# A nanobody against Schistocerca fatty acid-binding protein 2-like

This site asks a binder to satisfy two kinds of chemistry at once: hydrophobic side chains gathered between helices and strands, and charged groups close by that need either water or a polar partner. The target is the fatty acid-binding protein 2-like of Schistocerca, and the binder is a nanobody. All structures and outcomes here are computed predictions, and no binding has been measured.

Target sequence: MVKQFSGKKYELDVASQENMDAFLEAAGIAEADRRKEILGHNMTIGVTVNGDEYTFSLEAAGRKFDTKCKLDEEFDETLWDTTTRSKYSVKGGDTVVHWSRYPDGKVITSETKYSADKALQTITLGDVVAKKTFKAK

Starting nanobody: QVQLVESGGGLVQPGGSLRLSCAASGFTFSDYGMIWVRQAPGKGPEWIAYISNKGVIYRDDSTKGRFTISRDNAKNTLYLQMTSLKPEDTALYYCARHTRVPFVPPYRGPGTQVTVSS

A model of the two together, with the target as the first chain:
Amino acid sequence: MVKQFSGKKYELDVASQENMDAFLEAAGIAEADRRKEILGHNMTIGVTVNGDEYTFSLEAAGRKFDTKCKLDEEFDETLWDTTTRSKYSVKGGDTVVHWSRYPDGKVITSETKYSADKALQTITLGDVVAKKTFKAK
Amino acid sequence: QVQLVESGGGLVQPGGSLRLSCAASGFTFSDYGMIWVRQAPGKGPEWIAYISNKGVIYRDDSTKGRFTISRDNAKNTLYLQMTSLKPEDTALYYCARHTRVPFVPPYRGPGTQVTVSS
């Protein structure tokens, strides 16, 4: 269950990224030099569970974001300068599903499969599917 | 060299109006959606409005009817028309190029200060 990984931190394995350049372009980063720079950035994720409240952590580009929510309920989520209509779910006992609808109507979905030593993430925008692996710290 | 530069802020009395501008350069402005965001001291950023590259507008409910986003693609300029200003609208206002990448900051300008005070 995802709860057994509560409080663990997982750091991006930069070399593991697959198709992230195409994802970044589709997501609005048209400049190739900027996409290359972003692909080299470190990133840390995690989940903390307290009763029925989940906190999803993202540390990236010098900022830390903690999103508190209940599973399976839509809410307004703000990261940086953008607010999305979002929902977190769990499937298969070990996979966090994140659905987010952006102001322009486009949807990004991610699935993060947690284990003791890693988190495997698939992220989707339309026809573009990208993957990355995070290693337990 | 993406560059966004805001102007048009200043001191205004409650009930007043201001028009903010955001001059864009270093990218094909007409290909991108744009947003206005504000940030008051000690608070997080607050998204105000979005306009797509084709002119479709989405607005936050809290300023709905008072703030109007628009763009002029020929002049590479984004606008925010503000009316019926209240003291709680006091903030640094900045524009940003819209992106759907939650793990990096969007390109944004340095902002223009709006202060609503008697």
């Amino acid at each position: 269950m995802v709860k057994q990984f509560s409080g663990k931190k997982y750091e991006l394995d930069v070399a593991s990224q697959e198709n992230m350049d195409a994802f970044l372009e589709a997501a609005g980063i048209a400049e190739a030099d900027r996409r290359k720079e972003i692909l080299g950035h470190n990133m840390t994720i995690g989940v903390t569970v307290n009763g029925d409240e989940y906190t999803f952590s993202l540390e990236a580009a010098g900022r830390k974001f903690d999103t508190k929510c209940k599973l399976d309920e839509e809410f307004d989520e703000t990261l940086w300068d953008t607010t999305t209509r979002s929902k977190y779910s769990v499937k298969g006992g070990d996979t966090v599903v994140h659905w987010s609808r952006y102001p322009d109507g486009k949807v990004i979905t991610s699935e993060t499969k947690y284990s003791a030593d890693k988190a495997l993430q698939t992220i989707t925008l339309g026809d573009v599917v990208a993957k990355k692996t995070f290693k337990a710290k | 060299q993406v560059q966004l530069v805001e102007s048009g802020g200043g001191l205004v009395q409650p009930g007043g109006s201001l028009r903010l501008s955001c001059a864009a350069s270093g990218f094909t402005f007409s290909d991108y959606g744009m947003i206005w965001v504000r940030q008051a001291p000690g608070k997080g950023p607050e998204w105000i409005a979005y306009i797509s590259n084709k002119g479709v507008i989405y607005r936050d409910d809290s300023t709905k009817g008072r703030f109007t986003i628009s763009r002029d693609n020929a002049k590479n300029t984004l606008y925010l028309q503000m009316t019926s200003l209240k003291p709680e609208d006091t903030a640094l206002y900045y524009c940003a190029r819209h992106t759907r990448v939650p793990f990096v900051p969007p390109y944004r300008g340095p902002g223009t200060q709006v202060t609503v005070s008697s």

Numbering is sequential along each chain and follows no antibody scheme. Each round makes one mutation in the reference, meaning the best design so far.

## CDR3 beside target W80

Round 1 changes V to A at position 104 in CDR3. The valine rests against target I38, and its backbone hydrogen-bonds to target W80. Bearing this mutation, the binder is predicted to bind more strongly, and it becomes the reference. Alanine keeps the I38 contact without the hydrogen bond, while binder F103 gains target F23 and binder V37 loses target D81. Removing a branch next to the backbone may let the loop settle better.

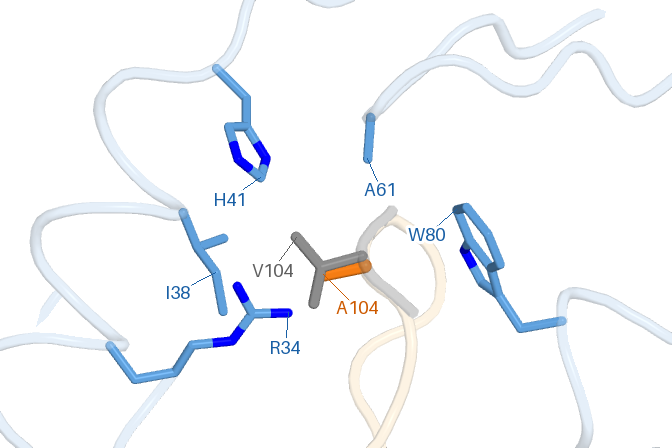
V to A at position 104, with the old side chain gray, the new one orange, and target R34, I38, H41, A61 and W80 blue. Only one of the repeated predictions is pictured each time, with dashes for its possible hydrogen bonds; some don't hold up in repeat predictions, and the text doesn't count them.

Round 2 changes P to K at position 106, where the proline lies against target W80 and D81. With lysine here, predicted affinity falls steeply, and the binder can no longer be placed with confidence. Proline's rigidity probably matters more than any charge pairing with D81.

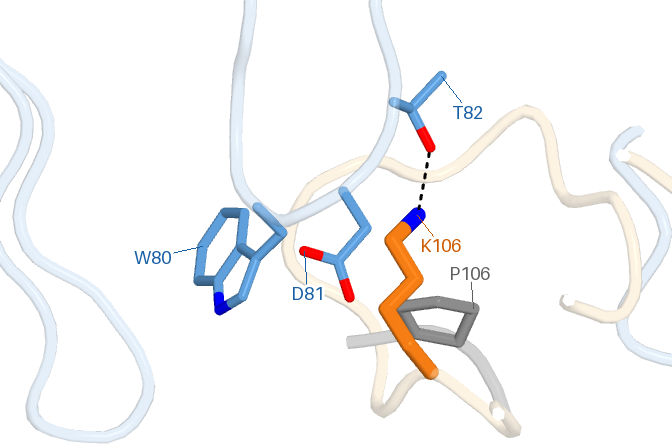
P to K at position 106, beside target W80, D81 and T82.

## CDR2 and the tip of CDR3

Round 3 changes Y to I at position 58 in CDR2, where the tyrosine only grazes target P103 and D104. For this binder, the mutation is modelled as binding-neutral, so the reference stands. Isoleucine touches target D104, and the ring seems dispensable at this edge.

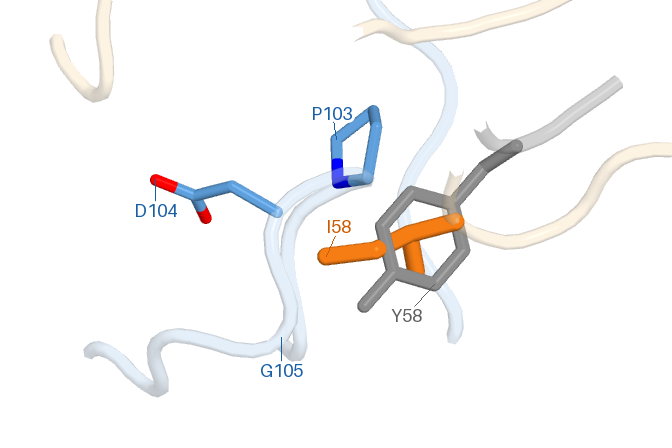
Y to I at position 58, near target P103, D104 and G105.

Round 4 changes P to I at position 102 in CDR3, whose backbone hydrogen-bonds to target W80. In this variant, predicted recognition is poorer than in the reference. Isoleucine keeps the bond and touches target L79, and binder R100 reaches target I108, but binder F103 loses target F23. The proline may help aim its aromatic neighbor.

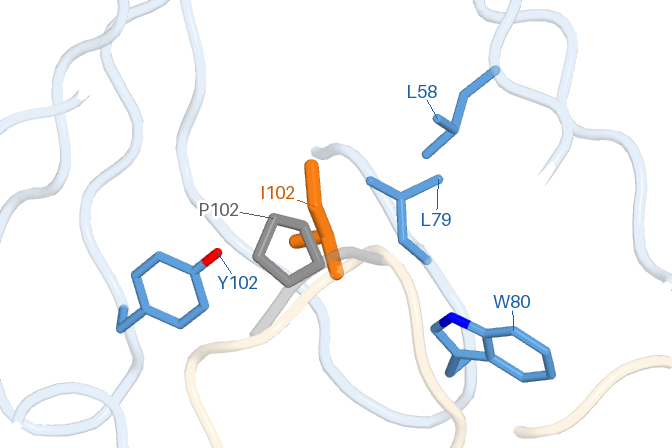
P to I at position 102, among target L58, L79, W80 and Y102.

Round 5 changes F to M at position 103, whose ring nestles among target M20, F23, L24, I38 and M43. According to the prediction, the variant binds worse than the reference. Methionine retains only M43, suggesting that a flexible hydrophobic chain cannot fill this pocket as a broad ring does.

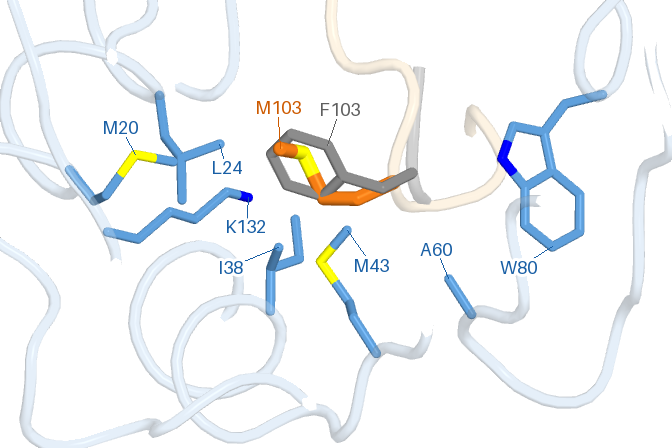
F to M at position 103, with target M20, L24, I38 and M43.

Round 6 changes Y to K at position 50 in CDR2, where the tyrosine leans on target P103 and D104. Lysine at 50: a far worse binder in the prediction, with no reliable bound arrangement. A nearby acidic residue apparently cannot compensate for losing the ring's fit against this loop.

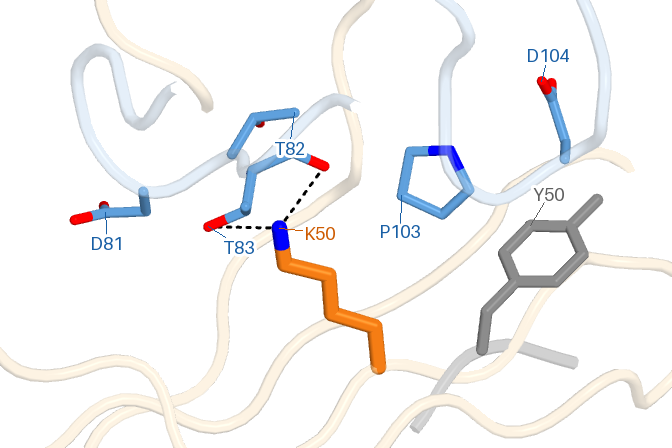
Y to K at position 50, facing target D81, T82, T83, P103 and D104.

## CDR1 and the start of CDR3

Round 7 changes F to K at position 27 in CDR1, where the phenylalanine just brushes target E31. Bearing the lysine, the binder is expected to bind less strongly. The new side chain finds no lasting partner, although binder T28, T99 and P105 gain contacts with target E31, I29 and A61, respectively. The contacts do not explain the loss; the phenylalanine may support CDR1's own fold.

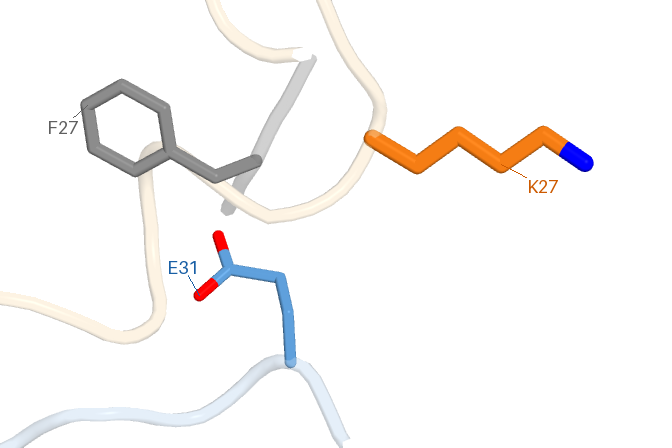
F to K at position 27, near target E31.

Round 8 changes H to Q at position 98 in CDR3, where the histidine touches target D104. Where this mutation is made, computed affinity is essentially preserved, and the reference keeps histidine. Glutamine skims target Y102, P103 and D104, while binder R100 loses a hydrogen bond to the backbone of target A26. Neither difference appears to matter much.

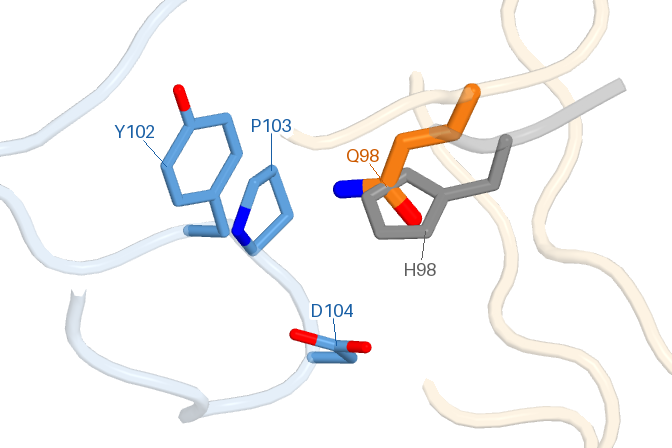
H to Q at position 98, beside target Y102, P103 and D104.

Round 9 changes R to Y at position 100. The arginine forms a salt bridge with target D104, hydrogen-bonds to the backbone of target A26 and A27, and lies against target A27, Y102 and K106. The mutation is predicted to help binding and is carried forward. Tyrosine gives up those side-chain bonds but keeps the packing and a backbone-to-backbone bond with A27. It also hydrogen-bonds to D104 and presses against both D104 and target I108. A ring with a polar tip plausibly serves both chemistries of this patch.

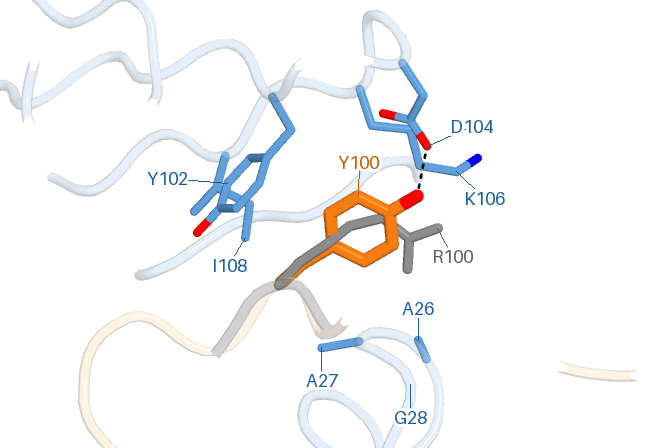
R to Y at position 100, among target A26, A27, Y102, D104, K106 and I108.

## Along the target's P103 and D104 loop

Round 10 changes Y to A at position 50, where the tyrosine now touches and hydrogen-bonds to target D104. In the alanine variant, modelled recognition is poorer than in the reference. Alanine makes no consistent target contact, and binder Y107 loses target R34. New contacts from binder R97 to target G28 and from binder Y100 to target L125 seem insufficient compensation.

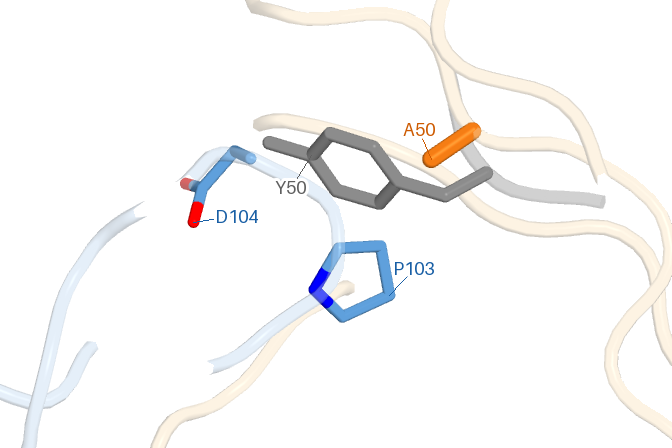
Y to A at position 50, opposite target P103 and D104.

Round 11 changes Y to V at position 50, replacing the same partner of target D104. According to the prediction, this variant binds worse than the reference. Valine touches target P103 instead, and binder Y32, P45 and H98 gain contacts elsewhere. Together, the lysine, alanine and valine results suggest that this loop prefers tyrosine's reach, ring or hydroxyl, without separating those features.

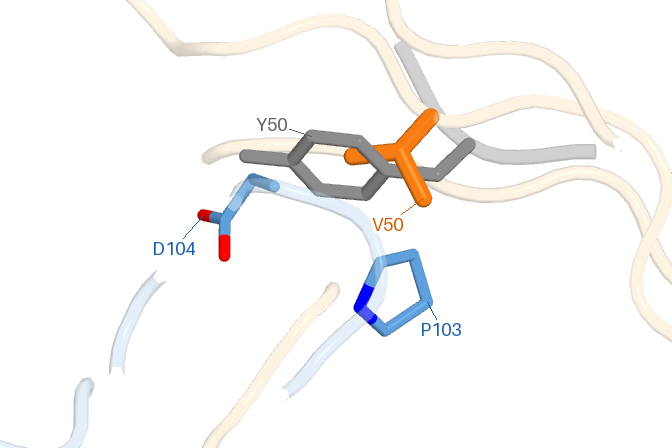
Y to V at position 50, opposite target P103 and D104.

Round 12 changes H to R at position 98, where the histidine now has only glancing contact with target G28, T82 and Y102. Arginine at 98: no appreciable change in predicted binding, and the reference stays. It merely brushes target Y102 and P103, consistent with a position that contributes little directly.

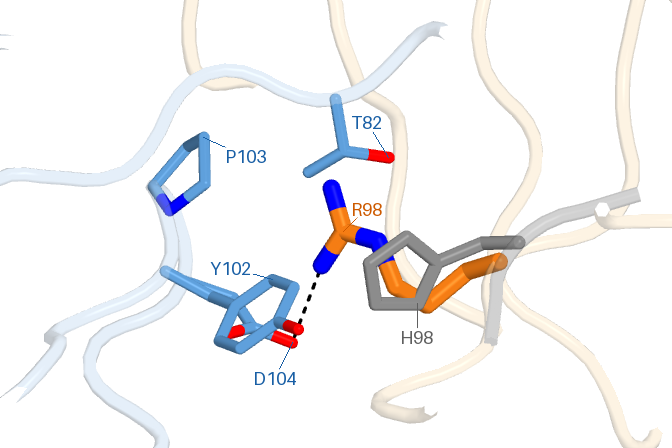
H to R at position 98, near target T82, Y102, P103 and D104.

## CDR3 on either side of its tip

Round 13 changes P to V at position 105. The proline sits against target W80, and its backbone hydrogen-bonds to target R34. Bearing valine, the binder is predicted to bind far less strongly. Both interactions survive, and binder V101 and P102 gain contacts, while binder F103 loses target F23. These shifts hardly explain so large a drop, which may reflect the loss of proline's backbone constraint.

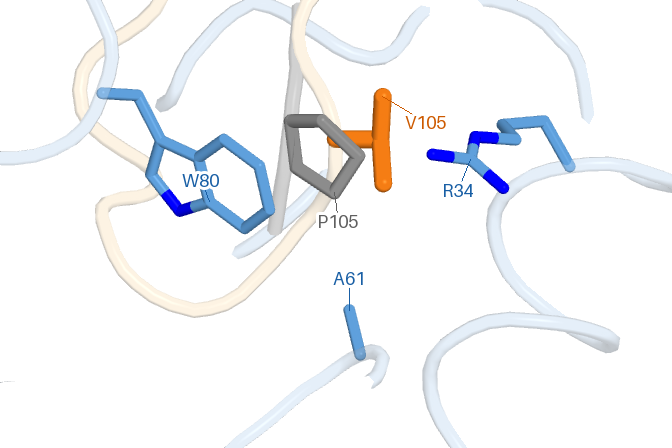
P to V at position 105, with target R34, A61 and W80.

Round 14 changes A to W at position 104, where the alanine touches only target I38. With this mutation, computed affinity climbs, and the variant becomes the reference. Tryptophan spans target I38, H41 and A61; binder P105 also gains A61, while binder F103 releases I38. The indole probably covers surface that alanine leaves open. Valine's earlier disadvantage therefore looks like a matter of shape rather than size.

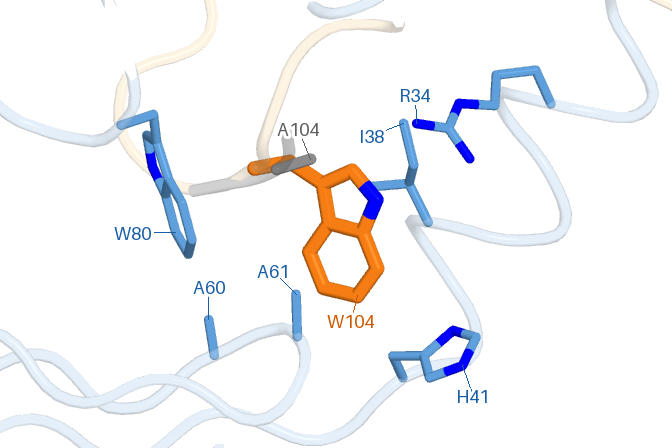
A to W at position 104, among target R34, I38, H41, A60, A61 and W80.

Round 15 changes Y to L at position 100. The tyrosine contacts target A27, Y102, D104, K106 and I108, and its side chain hydrogen-bonds to D104. For this binder, leucine greatly hinders predicted binding, so tyrosine stays. Leucine keeps the backbone bond to A27 and reaches target L125, but loses D104 and I108. Binder H98 picks up D104, while binder F103 trades target F23 for I38. Hydrophobicity alone seems a poor substitute for a hydroxyl-bearing ring.

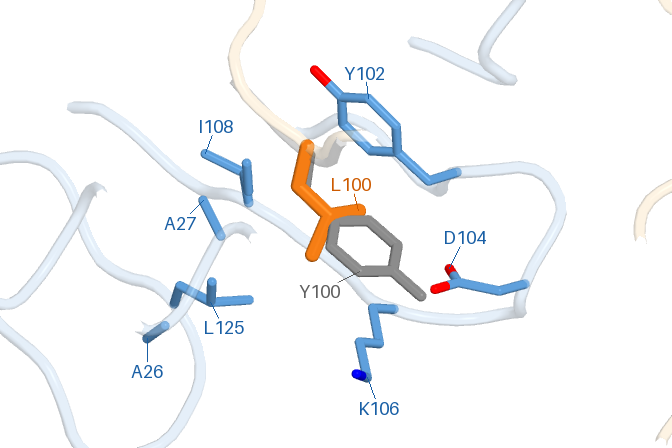
Y to L at position 100, among target A27, Y102, D104, K106, I108 and L125.

## The whole interface

The best design carries R to Y at position 100 and V to W at position 104, the latter reached through alanine. It is predicted to bind far better than the starting nanobody.

Final sequence: QVQLVESGGGLVQPGGSLRLSCAASGFTFSDYGMIWVRQAPGKGPEWIAYISNKGVIYRDDSTKGRFTISRDNAKNTLYLQMTSLKPEDTALYYCARHTYVPFWPPYRGPGTQVTVSS

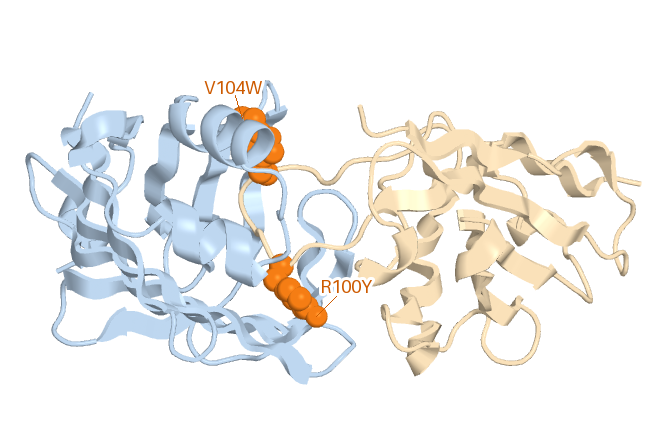
The final complex, with the target pale blue, the binder pale orange, and the mutated binder side chains Y100 and W104 as orange spheres.

The predictions favor an interface carried by aromatic CDR3 residues: tyrosine at 100 to combine packing with a hydrogen bond to target D104, phenylalanine at 103 to fill the hydrophobic pocket, and tryptophan at 104 to cover target I38, H41 and A61. They also favor keeping the binder's prolines at 102, 105 and 106, probably for loop shape, along with its Y50 and F27. Binder positions 58 and 98 tolerate the replacements tried, without gain. The predictions argue against replacing the key rings with aliphatic side chains, and against adding lysine merely because an acidic target residue lies nearby.